Mutations in a minibinder against a cnidarian restricted protein

The site on this cnidarian restricted protein from Clytia hemisphaerica poses a problem of mixed chemistry. Acidic, basic and nonpolar side chains lie close together on helices and loops, and a binder must cover the nonpolar surface without stripping water from polar groups that it cannot pair. All structures and outcomes described here are model predictions, and none has been measured.

Target sequence: ILIGDKLGSPTLPAEIPEDEFEMFLRLLKTFEPNLGGSILKRLYIKNNNTIPPVYSLQNITDVQLQDSTTTQKPSYKKWMTQTKQIHNLLHRAATIAREKQLMSDEITEKYLLS

Starting binder sequence: QSALRRLLRALEAKLIAAQRALRKLRKAGNIEAYRAVKKLADYILDAIEAVRKRLQEEEEKEKKEEKEQ

Co-folded model of the target and the binder:
């Protein structure tokens, strides 16, 4: 079952469980430090109001409000580019997790099949 | 080196088991157990990284010694 995205772009999960997201950050930092995996933390914000916490994908409106170049037309193309980048990072992290036998196929499949 | 590889495989198996437990504990809403297992999983991952680093260092040392002969 696909987790919906906010703009009809590639299927990004709206929420990622805390334990899975933090594993992905560690794997990208360790094995792909030049890919800029830290951007995941900019677009997925930890929600401590859930039990246990999840990381939630920011709405396009929230991203646009934080853009320091607010005199420009809305940055839909920039958002789509970032969406592709996030998809690729999640896919790469899940691939590393599977190849290194650090996560089961059951967990990684939802990131690799989207 | 054989002992380190055996330890690495054991740690990897334990991490998979912990991750499976985390999924079950999330679904059950058992936050206290979830937190405990999450700490354990993080510790196991730290250990895996340390063992992998040590294995890499031993492999590099062996290549150096072969080159010098």
């Amino acid at each position: 079952i696909l987790i919906g995205d906010k703009l009809g772009s590639p299927t990004l999960p709206a929420e990622i469980p805390e334990d899975e997201f933090e594993m992905f950050l560690r794997l990208l930092k360790t094995f792909e430090p030049n890919l800029g995996g830290s951007i995941l933390k900019r677009l997925y914000i930890k929600n401590n109001n859930t039990i246990p916490p999840v990381y939630s994908l920011q709405n396009i409106t929230d991203v646009q409000l934080q853009d320091s170049t607010t005199t420009q037309k809305p940055s839909y193309k920039k958002w789509m580019t970032q969406t592709k980048q996030i998809h690729n990072l999640l896919h790469r992290a899940a691939t590393i997790a599977r190849e290194k036998q650090l996560m089961s196929d059951e967990i990684t499949e939802k990131y690799l099949l989207s | 080196q054989s002992a380190l590889r055996r330890l690495l495989r054991a740690l990897e198996a334990k991490l998979i088991a912990a991750q499976r437990a985390l999924r079950k504990l999330r679904k059950a809403g058992n936050i206290e157990a979830y937190r405990a297992v999450k700490k354990l999983a993080d510790y196991i991952l730290d250990a895996i990284e340390a063992v992998r680093k040590r294995l890499q260092e031993e492999e590099e040392k062996e290549k150096k010694e072969e080159k010098e002969q």

The 69-residue binder approaches the site with two helices. Each round mutates the incumbent, the best design so far, and is compared with it.

Round 1. Introducing proline in place of Gln19, tryptophan in place of Arg26 and serine in place of Glu49 brings a large decline in predicted binding. In the first helix, Gln19 hydrogen-bonds to the backbone of target Leu102, and Arg26 pairs with target Asp19 and Glu20. In the second, Glu49 pairs with the target's own Arg26. The replacements cannot reproduce this chemistry, and proline may distort the helix, but no reliable complex emerges and the blame cannot be apportioned.

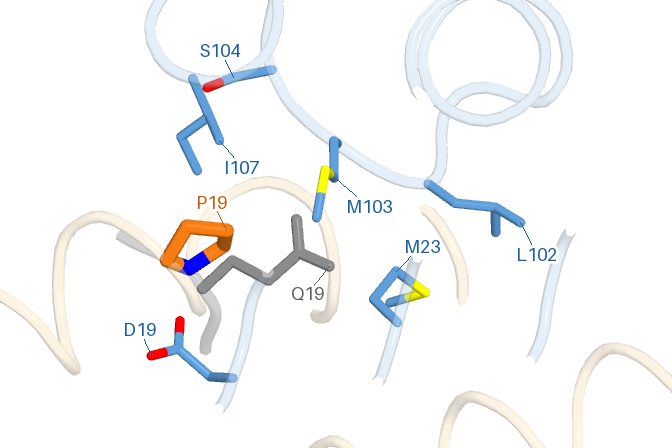
Proline in place of Gln19, laid onto the earlier pose near target Leu102 and Met103, with the old side chain gray, the new one orange and target residues blue. These views use one predicted model apiece and draw its polar contacts as dashes; the text follows the consensus of the predictions, so the two can differ.

Round 2. For the variant with phenylalanine in place of Gln19, lysine in place of Asp42 and glutamine in place of Glu49, predicted affinity falls steeply. Its placement is uncertain. Phenylalanine lacks the amide of Gln19, while the other mutations remove negative charge near target Arg26, which Asp42 grazes and Glu49 pairs with. Any of these could contribute.

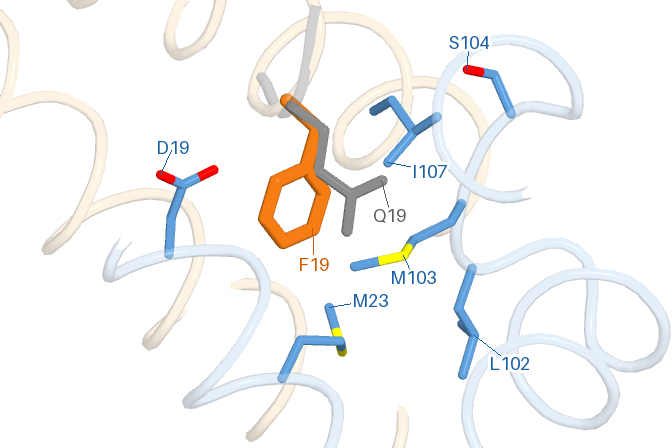
Phenylalanine in place of Gln19, laid onto the earlier pose near target Leu102, Met103 and Ser104.

Round 3. With leucine in place of Ile16, the binder is predicted to hold the target about as firmly. This first-helix position moves from target Met103 and Ser104 to Gln101, Leu102 and Met103. Elsewhere, binder Arg52 gains target Phe31 but loses its hydrogen bond to the Lys100 backbone, and binder Ile48 leaves Leu102. The exchanges appear to balance, and Ile16 stays.

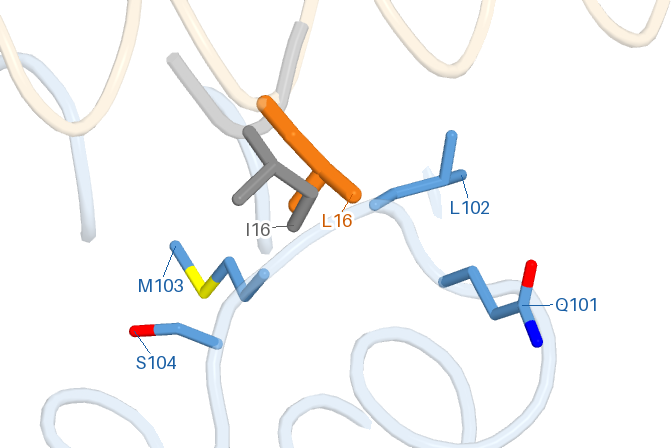
Leucine in place of Ile16, beside target residues Gln101 to Ser104.

Round 4. Consider asparagine in place of Arg26. Computed affinity is greatly lowered, and the binder has no dependable pose. The arginine lies against target Pro17 and Pro52 while forming salt bridges with Asp19 and Glu20. A short, neutral side chain probably supplies neither the reach nor the charge for this pocket.

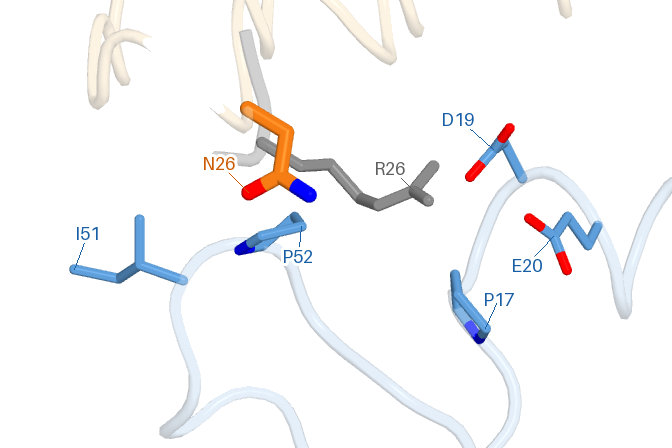
Asparagine in place of Arg26, with target Pro17, Asp19, Glu20 and Pro52.

Round 5. Isoleucine in place of Leu45 is expected to weaken binding severely. The leucine, in the second helix, rests on target Met23 and Arg26; the variant cannot be placed with confidence. Since both side chains are nonpolar and equal in size, shape is the likely cause, as isoleucine branches next to the backbone.

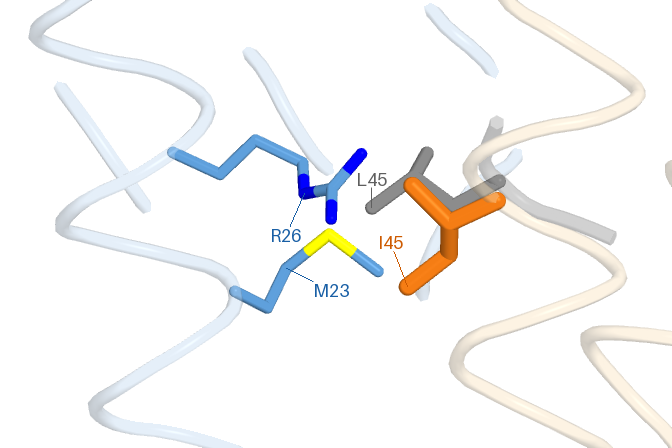
Isoleucine in place of Leu45, beside target Met23 and Arg26.

Round 6. Introducing threonine in place of Leu22 improves predicted binding. Both residues sit in the first helix against target Asp19, and a small polar group may suit that carboxylate better. The contacts otherwise explain little: binder Arg52 gains target Phe31 but loses its bond to the Lys100 backbone, Tyr34 loses a hydrogen bond to target Asp19, and Ile48 leaves target Leu102. This variant becomes the incumbent.

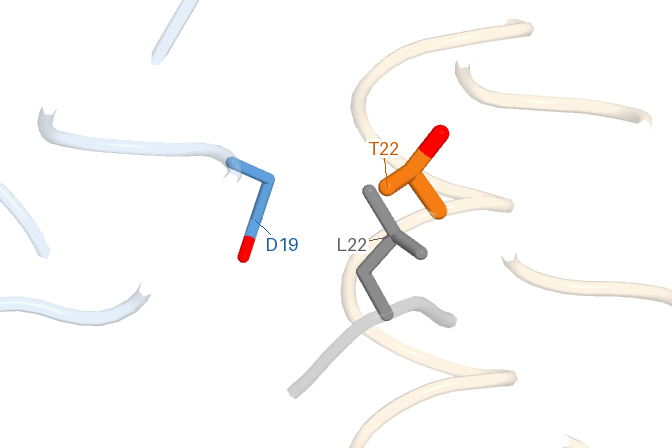
Threonine in place of Leu22, beside target Asp19.

Round 7. For the variant with tyrosine in place of Arg52, modelled affinity improves. This second-helix arginine touches target Phe31 but brings its positive charge close to target Lys100. Tyrosine keeps the Phe31 contact, plausibly with a better aromatic fit and less repulsion. Binder Ile48 regains target Leu102, although Ile16 and Arg23 lose contact with target Gln101 and Ile107, respectively. Tyr52 is carried forward.

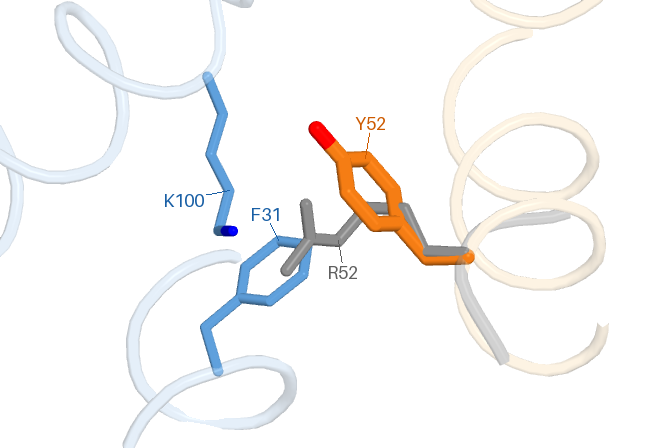
Tyrosine in place of Arg52, with the old binder laid onto the new pose near target Phe31 and Lys100.

Round 8. With alanine in place of Arg23, the binder is predicted to hold the target less firmly. The arginine extends from the first helix to a salt bridge with target Glu106, whereas alanine only brushes target Asp19. Binder Gln19 also loses its backbone hydrogen bond to target Leu102, and a new contact from binder Glu12 to Leu102 apparently cannot compensate. Arg23 stays.

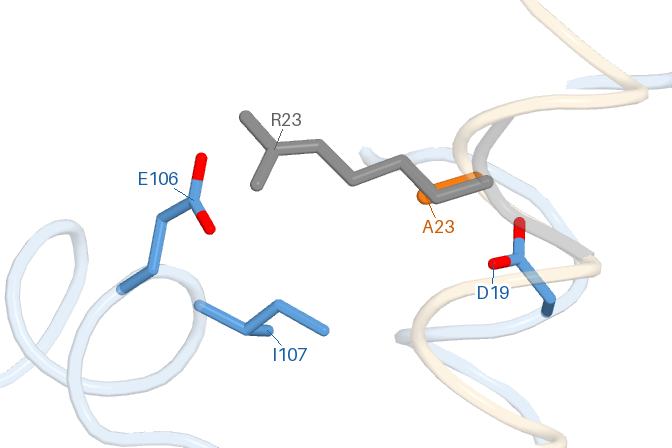
Alanine in place of Arg23, with target Asp19, Glu106 and Ile107.

Round 9. Consider phenylalanine in place of Arg26. Predicted affinity is sharply lowered, leaving no trustworthy complex. A ring could in principle cover target Pro17 and Pro52, but it offers no partner to Asp19 and Glu20. Together with the asparagine result, this suggests that neither bulk nor polarity alone replaces the arginine.

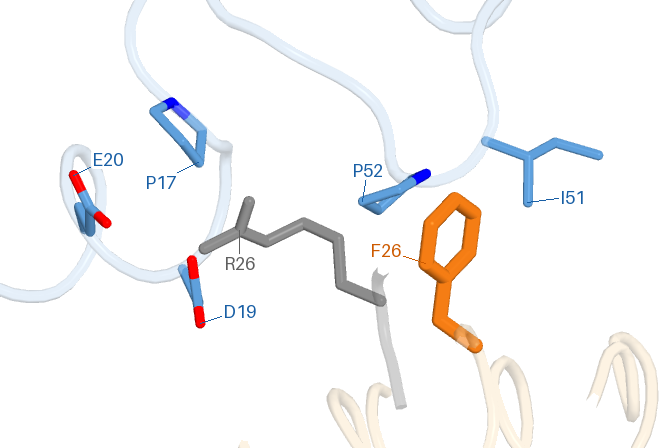
Phenylalanine in place of Arg26, with target Pro17, Asp19, Glu20 and Pro52.

Round 10. Glutamate in place of Lys38 is expected to weaken binding greatly. The lysine runs from the second helix along target Glu18 and Asp19 and forms a salt bridge with Glu22. The variant's pose is unresolved, but reversing the charge presumably turns attraction to this acidic cluster into repulsion.

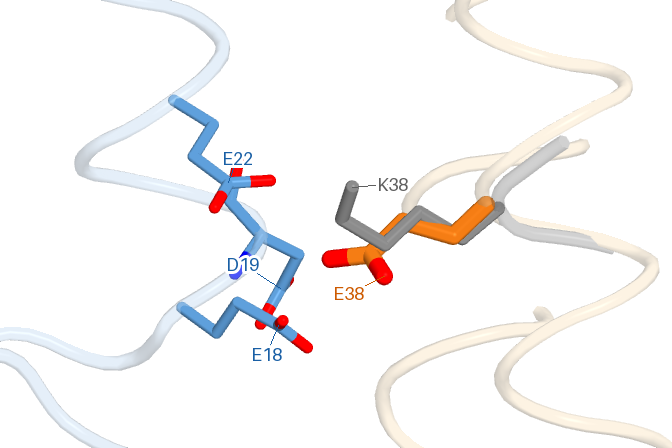
Glutamate in place of Lys38, laid onto the earlier pose near target Glu18, Asp19 and Glu22.

Round 11. Introducing glutamine in place of Glu12 improves computed binding. The glutamate, in the first helix, only skims target Lys100, Gln101 and Leu102. Glutamine settles against Gln101 and hydrogen-bonds to the Lys100 backbone. The likely reason is that an amide can donate a hydrogen bond to a carbonyl, as a carboxylate cannot. Gln12 joins the incumbent.

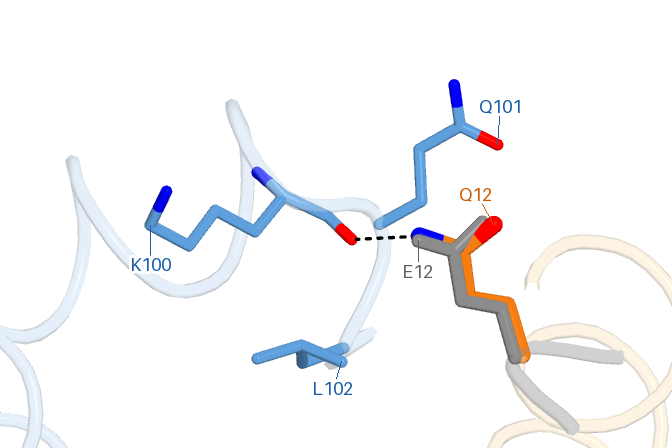
Glutamine in place of Glu12, beside target Lys100, Gln101 and Leu102.

Round 12. For the variant with glutamate in place of Gln12, valine in place of Ile16 and asparagine in place of Gln19, predicted affinity holds roughly steady. Glu12 gives up the Lys100 bond and rests on target Leu102. Val16 keeps Leu102 and Met103 but loses Ser104, and Asn19 preserves the bond to the Leu102 backbone. Binder Ile48 leaves Leu102, while Asp42 gains a salt bridge with target Arg26 and Leu45 reaches target Leu27. These gains may offset the losses. The incumbent is unchanged.

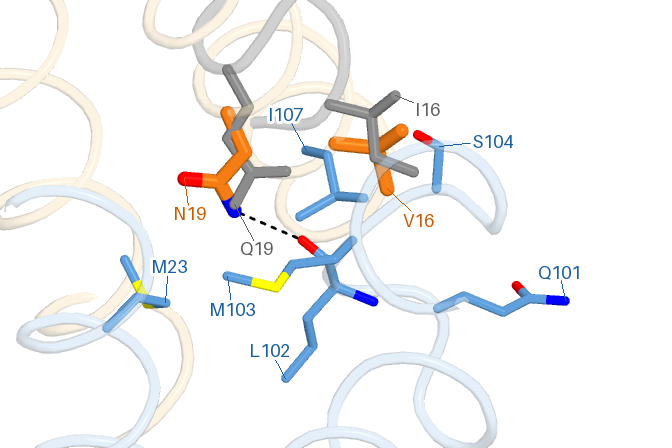
Valine in place of Ile16 and asparagine in place of Gln19, near target Leu102, Met103 and Ser104.

Round 13. With aspartate in place of Asn30, phenylalanine in place of Leu45 and valine in place of Ile48, the binder is predicted to hold the target more firmly. Phe45 retains target Met23 and Arg26 and extends to Leu27 and Thr30. Val48 still meets target Leu102, and binder position 30, in a loop, makes no lasting contact in either form. Binder Leu15 loses Met23. Broader coverage by the ring is a plausible explanation, though no mutation is tested alone. All three are carried forward.

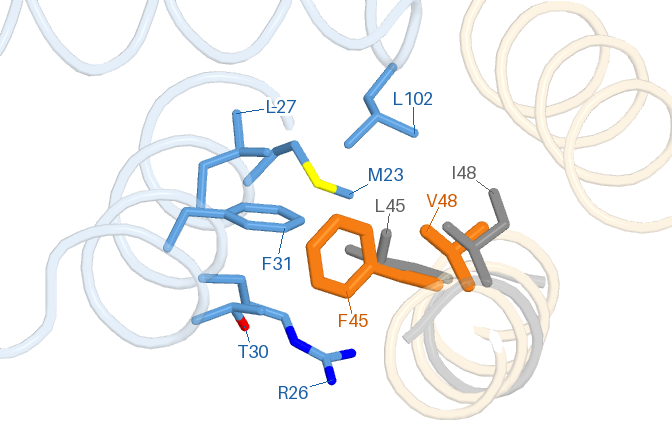
Phenylalanine in place of Leu45 and valine in place of Ile48, with target Met23, Arg26, Leu27, Thr30 and Leu102.

Round 14. Consider asparagine in place of Gln19, now alone. Modelled affinity is greatly lowered. The shorter amide loses the Leu102 backbone bond and the Met103 contact, merely grazing target Met23 and Leu102. Binder Arg23 swings from target Glu106 to Asp19 and Glu20, while binder Thr22 and Arg26 lose target Asp19 and Pro17, respectively. Asparagine keeps the bond in round 12, so its reach seems to depend on the surrounding residues. Gln19 stays.

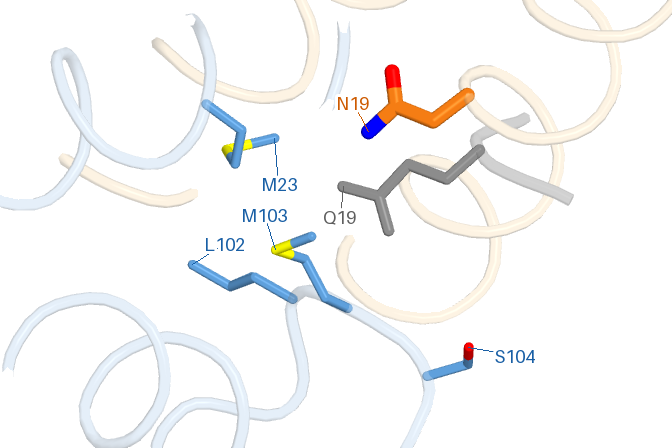
Asparagine in place of Gln19, with target Met23, Leu102 and Met103.

Round 15. Threonine in place of Ile16 is expected to leave binding essentially as is. It keeps the contact with target Met103 and adds Leu102. As with leucine and valine, the result suggests that this position tolerates modest changes of shape, and here of polarity too. The incumbent keeps isoleucine.

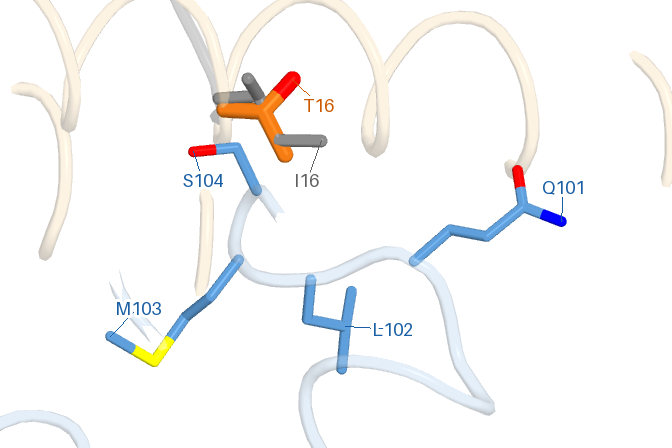
Threonine in place of Ile16, beside target residues Gln101 to Ser104.

Round 16. Introducing proline in place of Lys38 brings a decline in predicted binding. Proline makes no persistent target contact, so the Glu22 salt bridge is gone, and binder Tyr34 no longer lies against target Asp19. Binder Asp42 gains a salt bridge with target Arg26, and Phe45 reaches target Leu102. The penalty is milder than with glutamate, perhaps because the charge is removed without being reversed, although the incumbents differ. Lys38 stays.

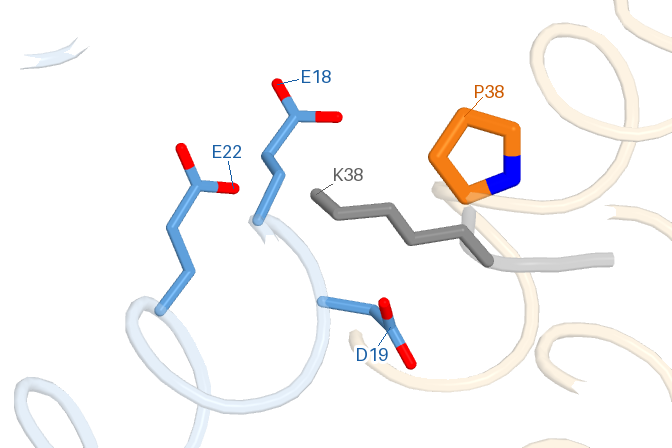
Proline in place of Lys38, with target Glu18, Asp19 and Glu22.

Round 17. For the variant with tyrosine in place of Arg26, computed affinity declines. The ring still covers target Pro17 and Pro52, but the salt bridges with Asp19 and Glu20 disappear, which probably accounts for the loss. Binder Tyr52 gains a hydrogen bond to the target Lys100 backbone, and Phe45 loses target Thr30. Tyrosine costs less than phenylalanine does in round 9, which could reflect either its hydroxyl or the intervening mutations. Arg26 stays.

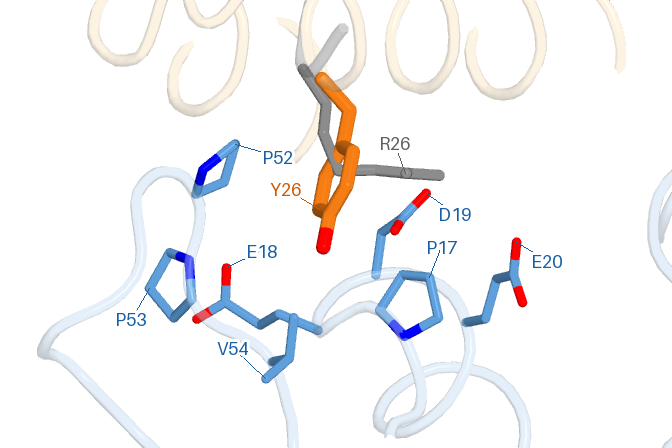
Tyrosine in place of Arg26, with target Pro17, Asp19, Glu20 and Pro52.

The best design is that of round 13, with a confidently modelled interface and predicted binding far better than the start. It carries the new residues Gln12, Thr22, Asp30, Phe45, Val48 and Tyr52.

Final binder sequence: QSALRRLLRALQAKLIAAQRATRKLRKAGDIEAYRAVKKLADYIFDAVEAVYKRLQEEEEKEKKEEKEQ

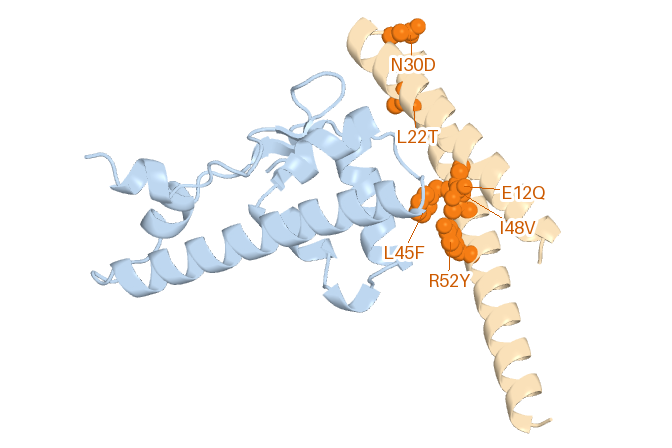
The final complex, with the target pale blue, the binder pale orange and side chains that differ from the start as orange spheres.

Against this target, the predictions favor long, positively charged binder side chains at the acidic groups: Arg26 for target Asp19 and Glu20, Lys38 for Glu22, and Arg23 for Glu106. Threonine is preferred to leucine at binder position 22, beside Asp19. The backbone of target Lys100 and Leu102 is best met by amides with sufficient reach, namely binder Gln12 and Gln19, while the intervening position 16 is permissive.

On the nonpolar surface, the predictions favor binder Tyr52 against target Phe31 and, as part of a combined change, Phe45 across target Met23 to Thr30 with Val48 on Leu102. Binder Ile31 and Tyr34 cover target Pro52, and Asp46 and Glu49 pair with target Arg26, although none of these is tested individually. The predictions argue against neutral residues at binder positions 23, 26 and 38, an acid at 38, isoleucine at 45, a positive charge beside target Lys100, and any change at 19 that forfeits the backbone hydrogen bond.